The target was a DUF3240 domain-containing protein: MKLLIITAVSAFEKEIKSILRKAEVKVFSYQEVKGFRDNSEESVGSNWFAGETNERESLLFYAFVKKENVDHVFSLVEKFNNGQETLSKVHLVVMDIERSI

The starting antibody Fv, with its heavy and light chains each numbered sequentially, was: VH: EVQLVESGGGLVQPGGSLRLSCAASGFTISDYYMNWVRQAPGKGLEWVGQINPFEDVITTHYAESVKGRFTISRDDSKNSLYLQMNSLKTEDTAVYYCARADDNYGFAFDYWGQGTTVTVSS VL: DIVMTQTPLSLSVTPGQPASISCKSSQSLVGYFGNNDLNWVLQKPGQSPQRLIYEASNRFSGVPDRFSGSGSGTDFTLKISRVEAEDVGVYYCMQTYTRPTFGQGTKLEIK

The two are predicted to dock like this:
């Protein structure tokens, strides 16, 4: 089992849900968050919460996923990001789980 | 027995409109990335556009040459893909194929229809 | 858009001899997992396109093992170890890393 964390601007809510469904991730939680980027010139792609401005309405998704589903989620997120005309991107992190119940 | 069957091609004058259909069988069309590809007479393949899977999320992408003029849609109850072509130009003359992309195969186009011919001529 | 460049554009081969087709992309096609979203498609005379190779080197089911794909990043090759009469047609590389784009095609003929 792995912990999957996804962040994106709120406009991508439906697309992220569709990605998770396609990858057979059936159980997940998500919440609204504020994304922030300071006034540095770092790319929008490196700030998972802030989008193109200093503060954006964003989403944070959490899921416990089987290892075999992780690669599928990454592929779908990569395809989505590569197809976008905007600078806003879906960001994905996978973490090992030491223990869970 | 996956099959894709295009229809709706014909002769149309520049500036006119035409709607192409692609009937799918052997799979559920809303589960796949569906594409339109065209081939002008004696020329190579050109990607036209794509619609993403799932009925409650409509995301489409288009080649720059057709953006704003062409619209891809899907009717999940008829298991069919559509291409609405408006403001047609002579350079839109081509055989139009629908193709299924499978995200398990790197989004390769694993099945193609037989094509339907569109001729844009004065 | 990513530009795909094929060489040669035409190839005439004696049956039983090898054939090789090059495909170059204007940018890297390497995804997050090291996979290359480069595909090969064959269009036989009078037919619609058909699948051959996905992710640079994997044959689809039913594709003869005389076909092989290789390459990574920006440089890709399709090889046919021994050309047969049924291999006649136009071979296209296409990328699916971004919005799909095709090479110009390589016409394979039997000498």
């Amino acid at each position: 089992m792995k912990l999957l964390i996804i962040t994106a601007v709120s406009a991508f809510e439906k697309e992220i849900k569709s990605i998770l469904r396609k990858a057979e991730v059936k159980v997940f939680s998500y919440q609204e968050v504020k994304g922030f980027r300071d006034n540095s010139e770092e790319s929008v792609g490196s700030n998972w919460f802030a989008g193109e401005t200093n503060e954006r309405e964003s989403l944070l998704f959490y899921a416990f996923v089987k290892k075999e589903n992780v690669d599928h989620v990454f592929s779908l997120v990569e395809k989505f990001n590569n197809g976008q005309e905007t600078l806003s991107k879906v960001h994905l992190v996978v973490m090992d789980i030491e223990r869970s119940i | 027995e996956v099959q894709l069957v295009e229809s709706g091609g014909g002769l149309v004058q520049p500036g006119g409109s035409l709607r192409l259909s692609c009937a799918a069988s052997g799979f559920t069309i809303s589960d796949y990335y569906m594409n339109w590809v065209r081939q002008a007479p004696g020329k190579g393949l050109e990607w036209v556009g794509q619609i993403n899977p799932f009925e409650d999320v409509i995301t489409t992408h288009y080649a720059e040459s057709v953006k704003g003029r062409f619209t891809i849609s899907r009717d999940d109850s008829k298991n069919s893909l559509y291409l609405q072509m408006n403001s047609l130009k002579t350079e839109d003359t081509a055989v139009y194929y629908c193709a299924r992309a499978d995200d398990n195969y790197g989004f390769a186009f694993d099945y193609w229809g037989q094509g339907t011919t569109v001729t844009v001529s004065s | 858009d990513i530009v795909m460049t094929q060489t040669p554009l035409s190839l005439s081969v004696t049956p039983g001899q090898p054939a090789s087709i090059s495909c170059k992309s204007s940018q890297s096609l390497v995804g997050y997992f090291g996979n290359n979203d480069l595909n090969w498609v064959l269009q036989k005379p009078g037919q619609s396109p058909q699948r051959l190779i996905y992710e640079a080197s994997n044959r689809f089911s039913g594709v003869p093992d005389r076909f092989s794909g290789s390459g990574s990043g920006t440089d890709f090759t399709l090889k046919i170890s021994r050309v047969e009469a049924e291999d006649v047609g136009v071979y296209y590389c296409m990328q699916t890393y971004t919005r799909p784009t095709f090479g110009q095609g390589t016409k394979l003929e039997i000498k």

All structures and binding outcomes here were predicted by computation, and none was measured in an experiment.

## Round 1: Three aromatic residues

Heavy Y33W, heavy F54D and light Y32H together came out behind the start in the prediction. Neither design could be placed reliably on the target, so contacts offered no explanation. The start remained the current lead.

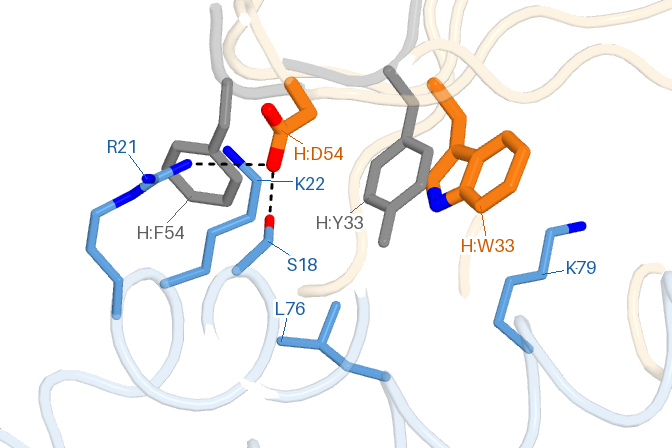
Heavy F54D and Y33W near target S18, R21, K22, L76 and K79, with old side chains gray, new ones orange and target residues blue. Here and below, any dashes link polar atoms that lie close in one sampled model; a bond that most other predictions lack is treated as absent in the text.

## Round 2: Light 33

With light F33L, in CDR-L1, predicted affinity was far higher. The antibody now had a well-defined position, with the leucine resting against target D71 and F74. The smaller hydrophobic side chain may have fitted this helix better than a rigid ring. This variant became the current lead.

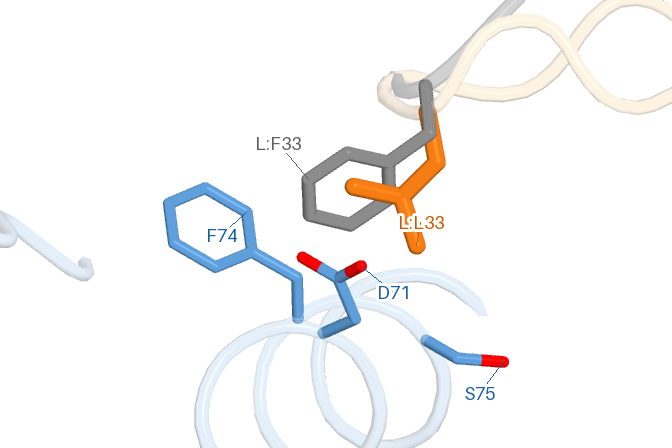
Light F33L beside target D71, F74 and S75.

## Round 3: Two light-chain loops

Light D37Y, T98S and R99N came out ahead in the prediction, and all were carried forward. In CDR-L1, light D37 had made no lasting contact, whereas the tyrosine lay against target E78 and hydrogen-bonded to it. Removing a negative charge near that glutamate plausibly helped, though no edit was tested alone here.

In CDR-L3, light S98 stayed against target N82, while light N99 gave up the arginine's salt bridge to target E85 and only grazed G83. Light Y32 also gained a hydrogen bond to target N81.

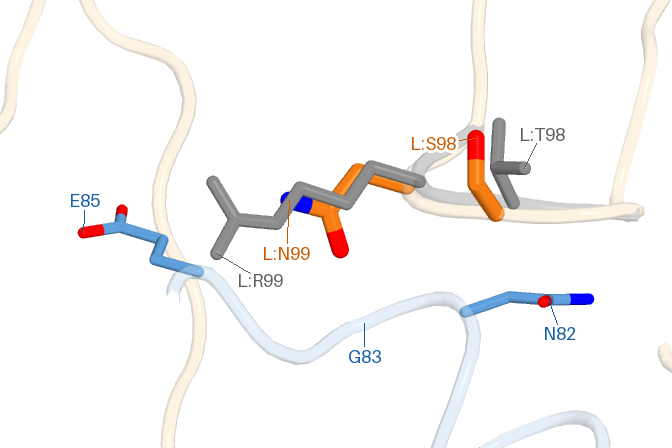
Light T98S and R99N with target N82, G83 and E85.

## Round 4: Light 37

Light Y37H left predicted affinity about level, so the current lead kept its tyrosine. Histidine preserved the hydrogen bond to target E78 without the packing, suggesting that the polar contact was the more useful part.

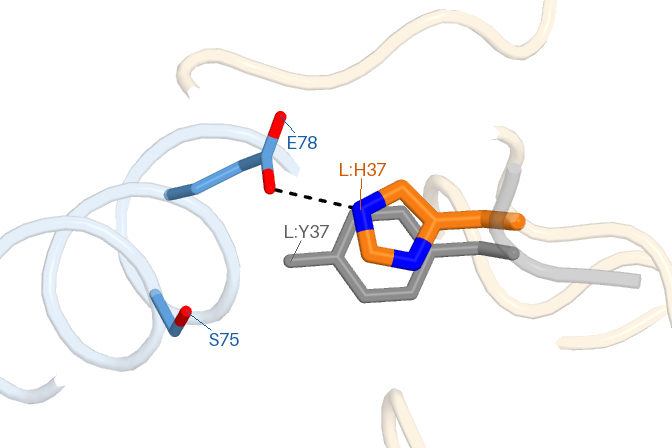
Light Y37H near target S75 and E78.

## Round 5: Light 32

Light Y32S lowered predicted affinity and was dropped. The CDR-L1 tyrosine had leaned on target F74 and E78 and hydrogen-bonded to N81. Serine retained only the backbone hydrogen bond to target E78, and light Y37 lost its packing there too. Whether those losses caused the decline was uncertain.

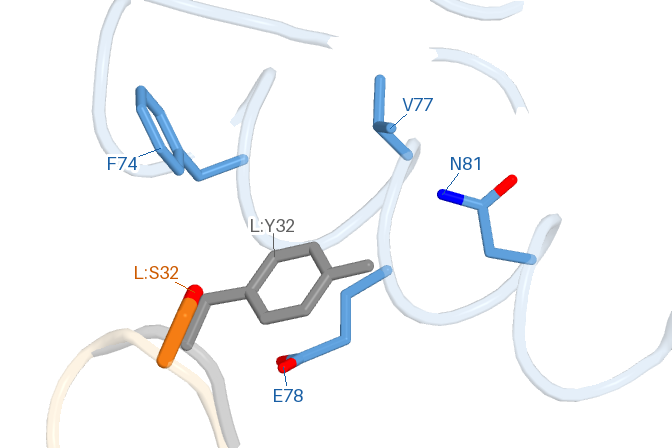
Light Y32S with target F74, V77, E78 and N81.

## Round 6: Heavy 31

Heavy D31L, in CDR-H1, roughly tied with the current lead in the prediction and was not kept. Both residues hydrogen-bonded to target K22 through their backbone, which probably explained why the side chain mattered so little.

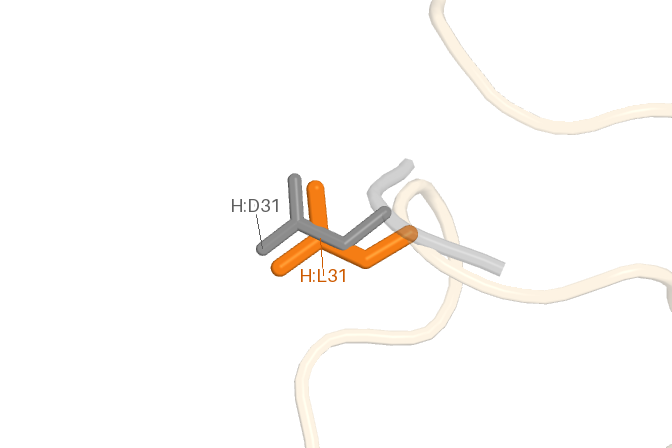
Heavy D31L, with no target residue close enough to be drawn.

## Round 7: Heavy 52

Heavy N52L, in CDR-H2, gave higher predicted affinity and joined the current lead. The asparagine had made no consistent contact, and the leucine merely brushed target F80. The larger change was nearby, where heavy F54 moved from target R21 and K22 onto E15, I19 and F80. The benefit may therefore have been indirect, with that ring settling into more hydrophobic surroundings.

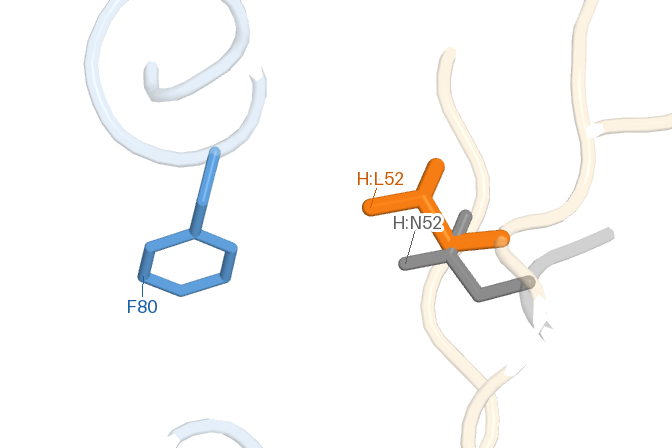
Heavy N52L beside target F80.

## Round 8: Light 37, 97 and 99

The combination of light Y37R, Y97L and N99Y fell behind in the prediction and was set aside. Locally, the contacts looked attractive: the arginine formed a salt bridge with target E78, the leucine touched E78 in place of packing against N82, and the new tyrosine hydrogen-bonded to the backbone of G83.

However, heavy E55 and D56 lost their backbone hydrogen bonds to target S18 and K14. Gains on one chain may have come at the other's expense, but no single edit could be blamed.

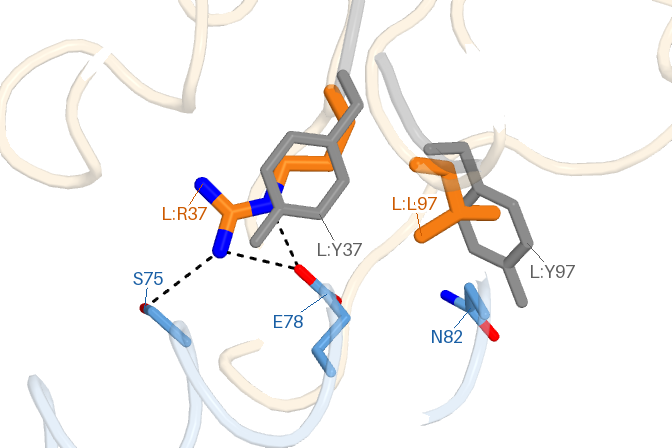
Light Y37R and Y97L with target S75, E78 and N82.

## Round 9: Heavy 54

Heavy F54V had lower predicted affinity, so phenylalanine stayed. Valine still met target E15 and S18 but no longer reached I19 and F80, and heavy D56 lost its backbone hydrogen bond to target K14. A large hydrophobic side chain seemed necessary to span this patch and steady the loop.

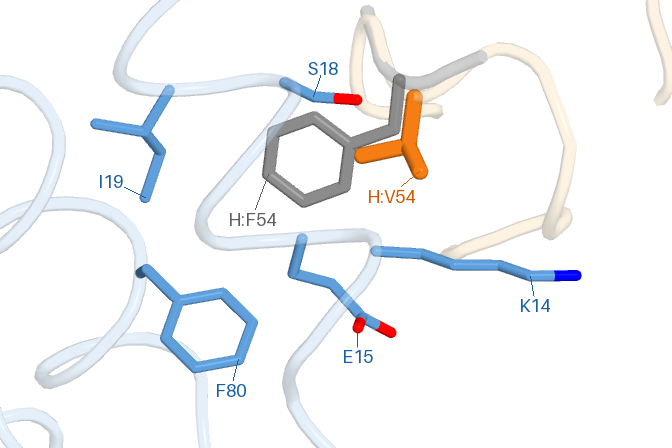
Heavy F54V among target K14, E15, S18, I19 and F80.

## Round 10: Arginine at light 31

Light G31R came out far behind the current lead in the prediction. The CDR-L1 glycine had only skimmed target E78, and with arginine the model found no dependable placement for the antibody. There may have been too little room for a long side chain, or the loop may have needed glycine's flexibility.

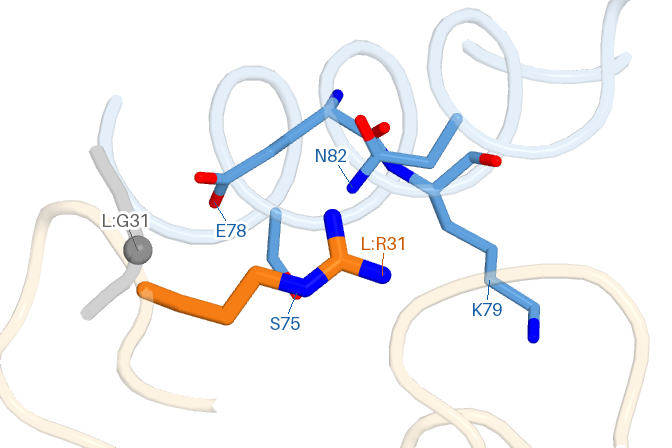
Light G31R near target S75, E78, K79 and N82.

## Round 11: Heavy 107

After heavy F107K, predicted affinity was far lower, and the edit was discarded. The CDR-H3 phenylalanine had nestled against target S75, L76 and K79, while the lysine variant could not be positioned with confidence. Replacing a hydrophobic ring with a positive charge beside target K79 probably cost packing and added repulsion.

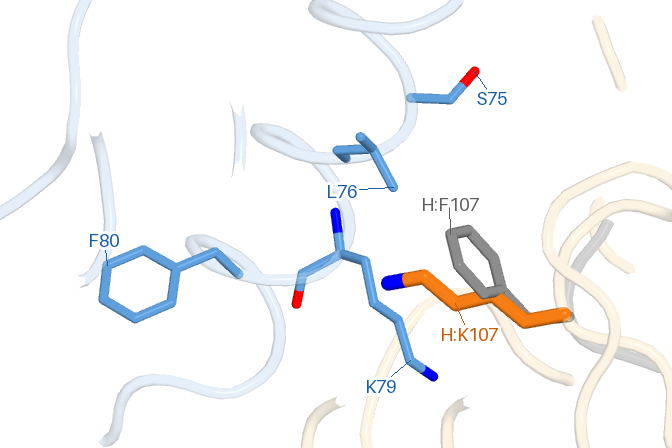
Heavy F107K laid onto the earlier design's pose, with target S75, L76, K79 and F80.

## Round 12: Glycine at light 32

Light Y32G came out about even in the prediction, leaving the current lead unchanged. Like serine in round 5, glycine kept the backbone hydrogen bond to target E78 and lost the ring's contacts with F74, E78 and N81. The ring thus appeared dispensable, and the contacts did not explain why serine fared worse.

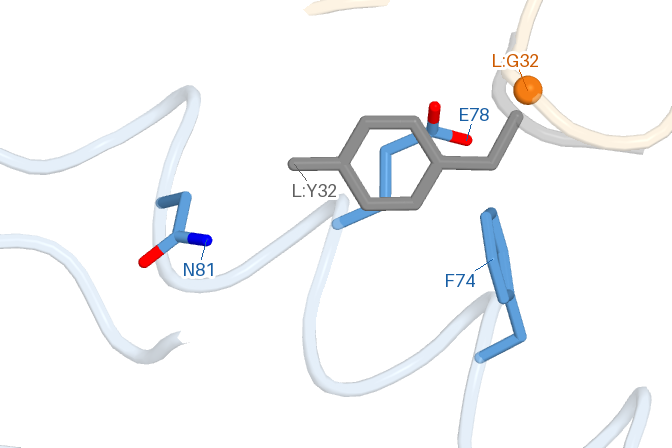
Light Y32G with target F74, E78 and N81.

## Round 13: Histidine at light 31

Light G31H sharply lowered predicted affinity and was not adopted. Histidine reached target S75 and hydrogen-bonded to E78, doing more than glycine had. Yet light Y32 lost its hydrogen bond to target N81 and light L33 came off target F74, suggesting that the added bulk disturbed the loop.

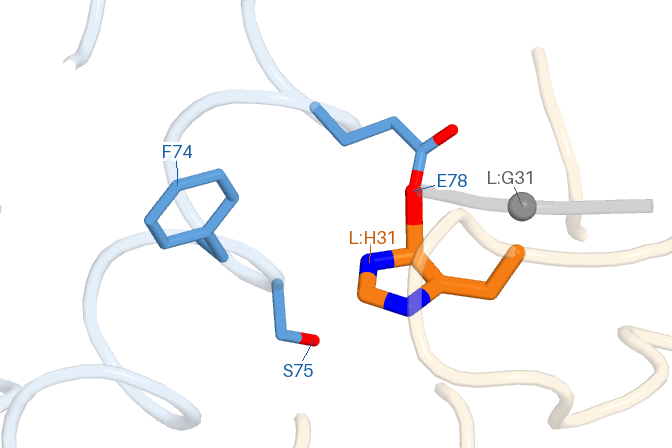
Light G31H beside target F74, S75 and E78.

## Round 14: Tyrosine at light 31

Light G31Y also finished far behind in the prediction, so glycine remained. Tyrosine pressed against target E78 and K79 and hydrogen-bonded to N82. Meanwhile, heavy Y33 lost contact with target L76 and K79, and the salt bridge to target K22 passed from heavy D102 to D103. As with the other large residues here, making room seemed to upset the wider fit.

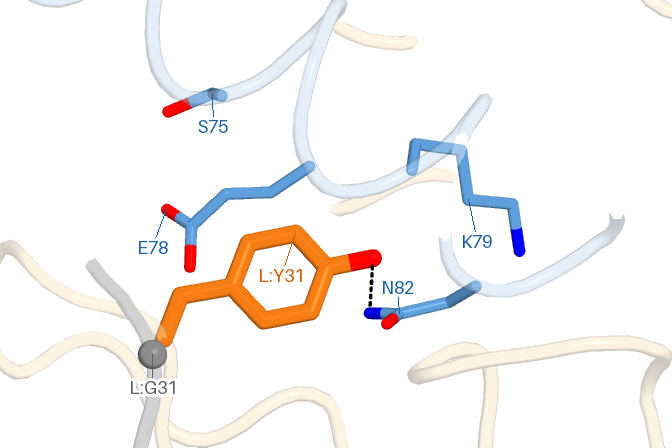
Light G31Y with target S75, E78, K79 and N82.

## Round 15: Edits on both chains

Heavy D31L, heavy V57A and light S98Y together gave lower predicted affinity, and none was kept. Heavy L31 and light Y98 made the same contacts as their predecessors. Heavy A57 held on to target E15 but lost K14, and heavy E55 and D56 again lost their backbone hydrogen bonds. A loosened CDR-H2 was a plausible cause, although the alanine was never tested alone.

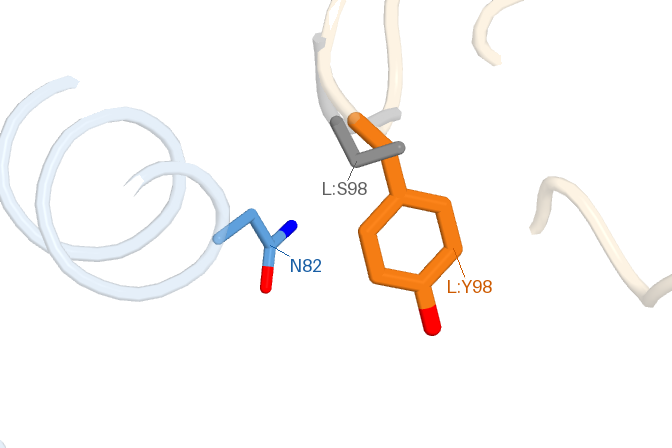
Light S98Y beside target N82.

## Round 16: Light 98

Light S98T restored the starting residue with little change in predicted affinity, so serine stayed. Serine had made a backbone hydrogen bond to target K79 and rested against N82, whereas threonine touched both only lightly. The tie suggested that this position had contributed little to the gain in round 3.

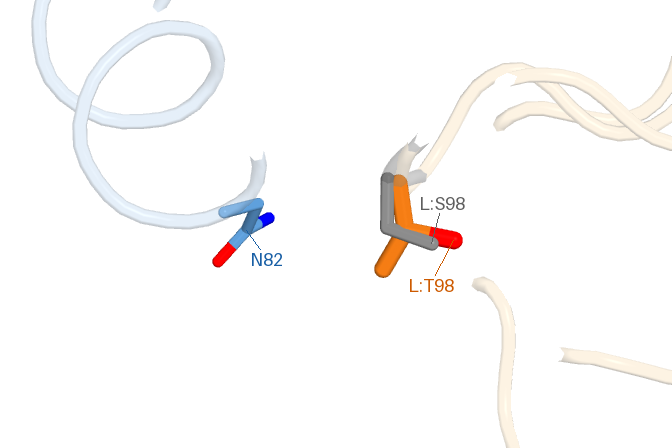
Light S98T next to target N82.

## The final design

The best design overall came from round 7 and finished far ahead of the start in the prediction, with a confidently modelled interface. It carried heavy N52L and light F33L, D37Y, T98S and R99N.

Its sequence was: VH: EVQLVESGGGLVQPGGSLRLSCAASGFTISDYYMNWVRQAPGKGLEWVGQILPFEDVITTHYAESVKGRFTISRDDSKNSLYLQMNSLKTEDTAVYYCARADDNYGFAFDYWGQGTTVTVSS VL: DIVMTQTPLSLSVTPGQPASISCKSSQSLVGYLGNNYLNWVLQKPGQSPQRLIYEASNRFSGVPDRFSGSGSGTDFTLKISRVEAEDVGVYYCMQTYSNPTFGQGTKLEIK

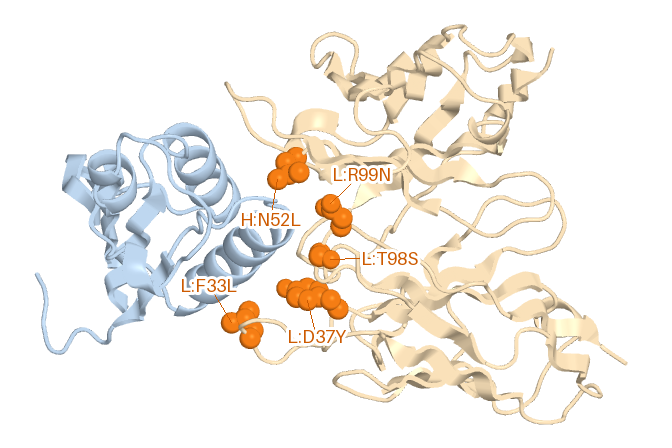
The whole final complex, with the target pale blue, the binder pale orange and side chains that differ from the start as orange spheres.

## What the predictions favored

On the heavy chain, the predictions favored large hydrophobic side chains against the target's helices: F107 on target S75, L76 and K79, and F54 reaching target I19 and F80, apparently helped by heavy L52. Around them, heavy Y33 lay against target K22, L76 and K79, while heavy E55 and D102 formed salt bridges with target R21 and K22, though these supporting residues were not tested individually.

On the light chain, the predictions preferred leucine to phenylalanine at 33, facing target D71 and F74. Either tyrosine or histidine served at light 37 as a hydrogen-bond partner for target E78. Light 32 accepted tyrosine or glycine but not serine, light 98 took serine or threonine, and heavy 31 took aspartate or leucine.

The changes to avoid were lysine at heavy 107, a smaller side chain at heavy 54, and combinations that cost CDR-H2 its backbone hydrogen bonds. Light 31 was best left as glycine, since every bulky replacement had far lower predicted affinity, even when it made new contacts of its own.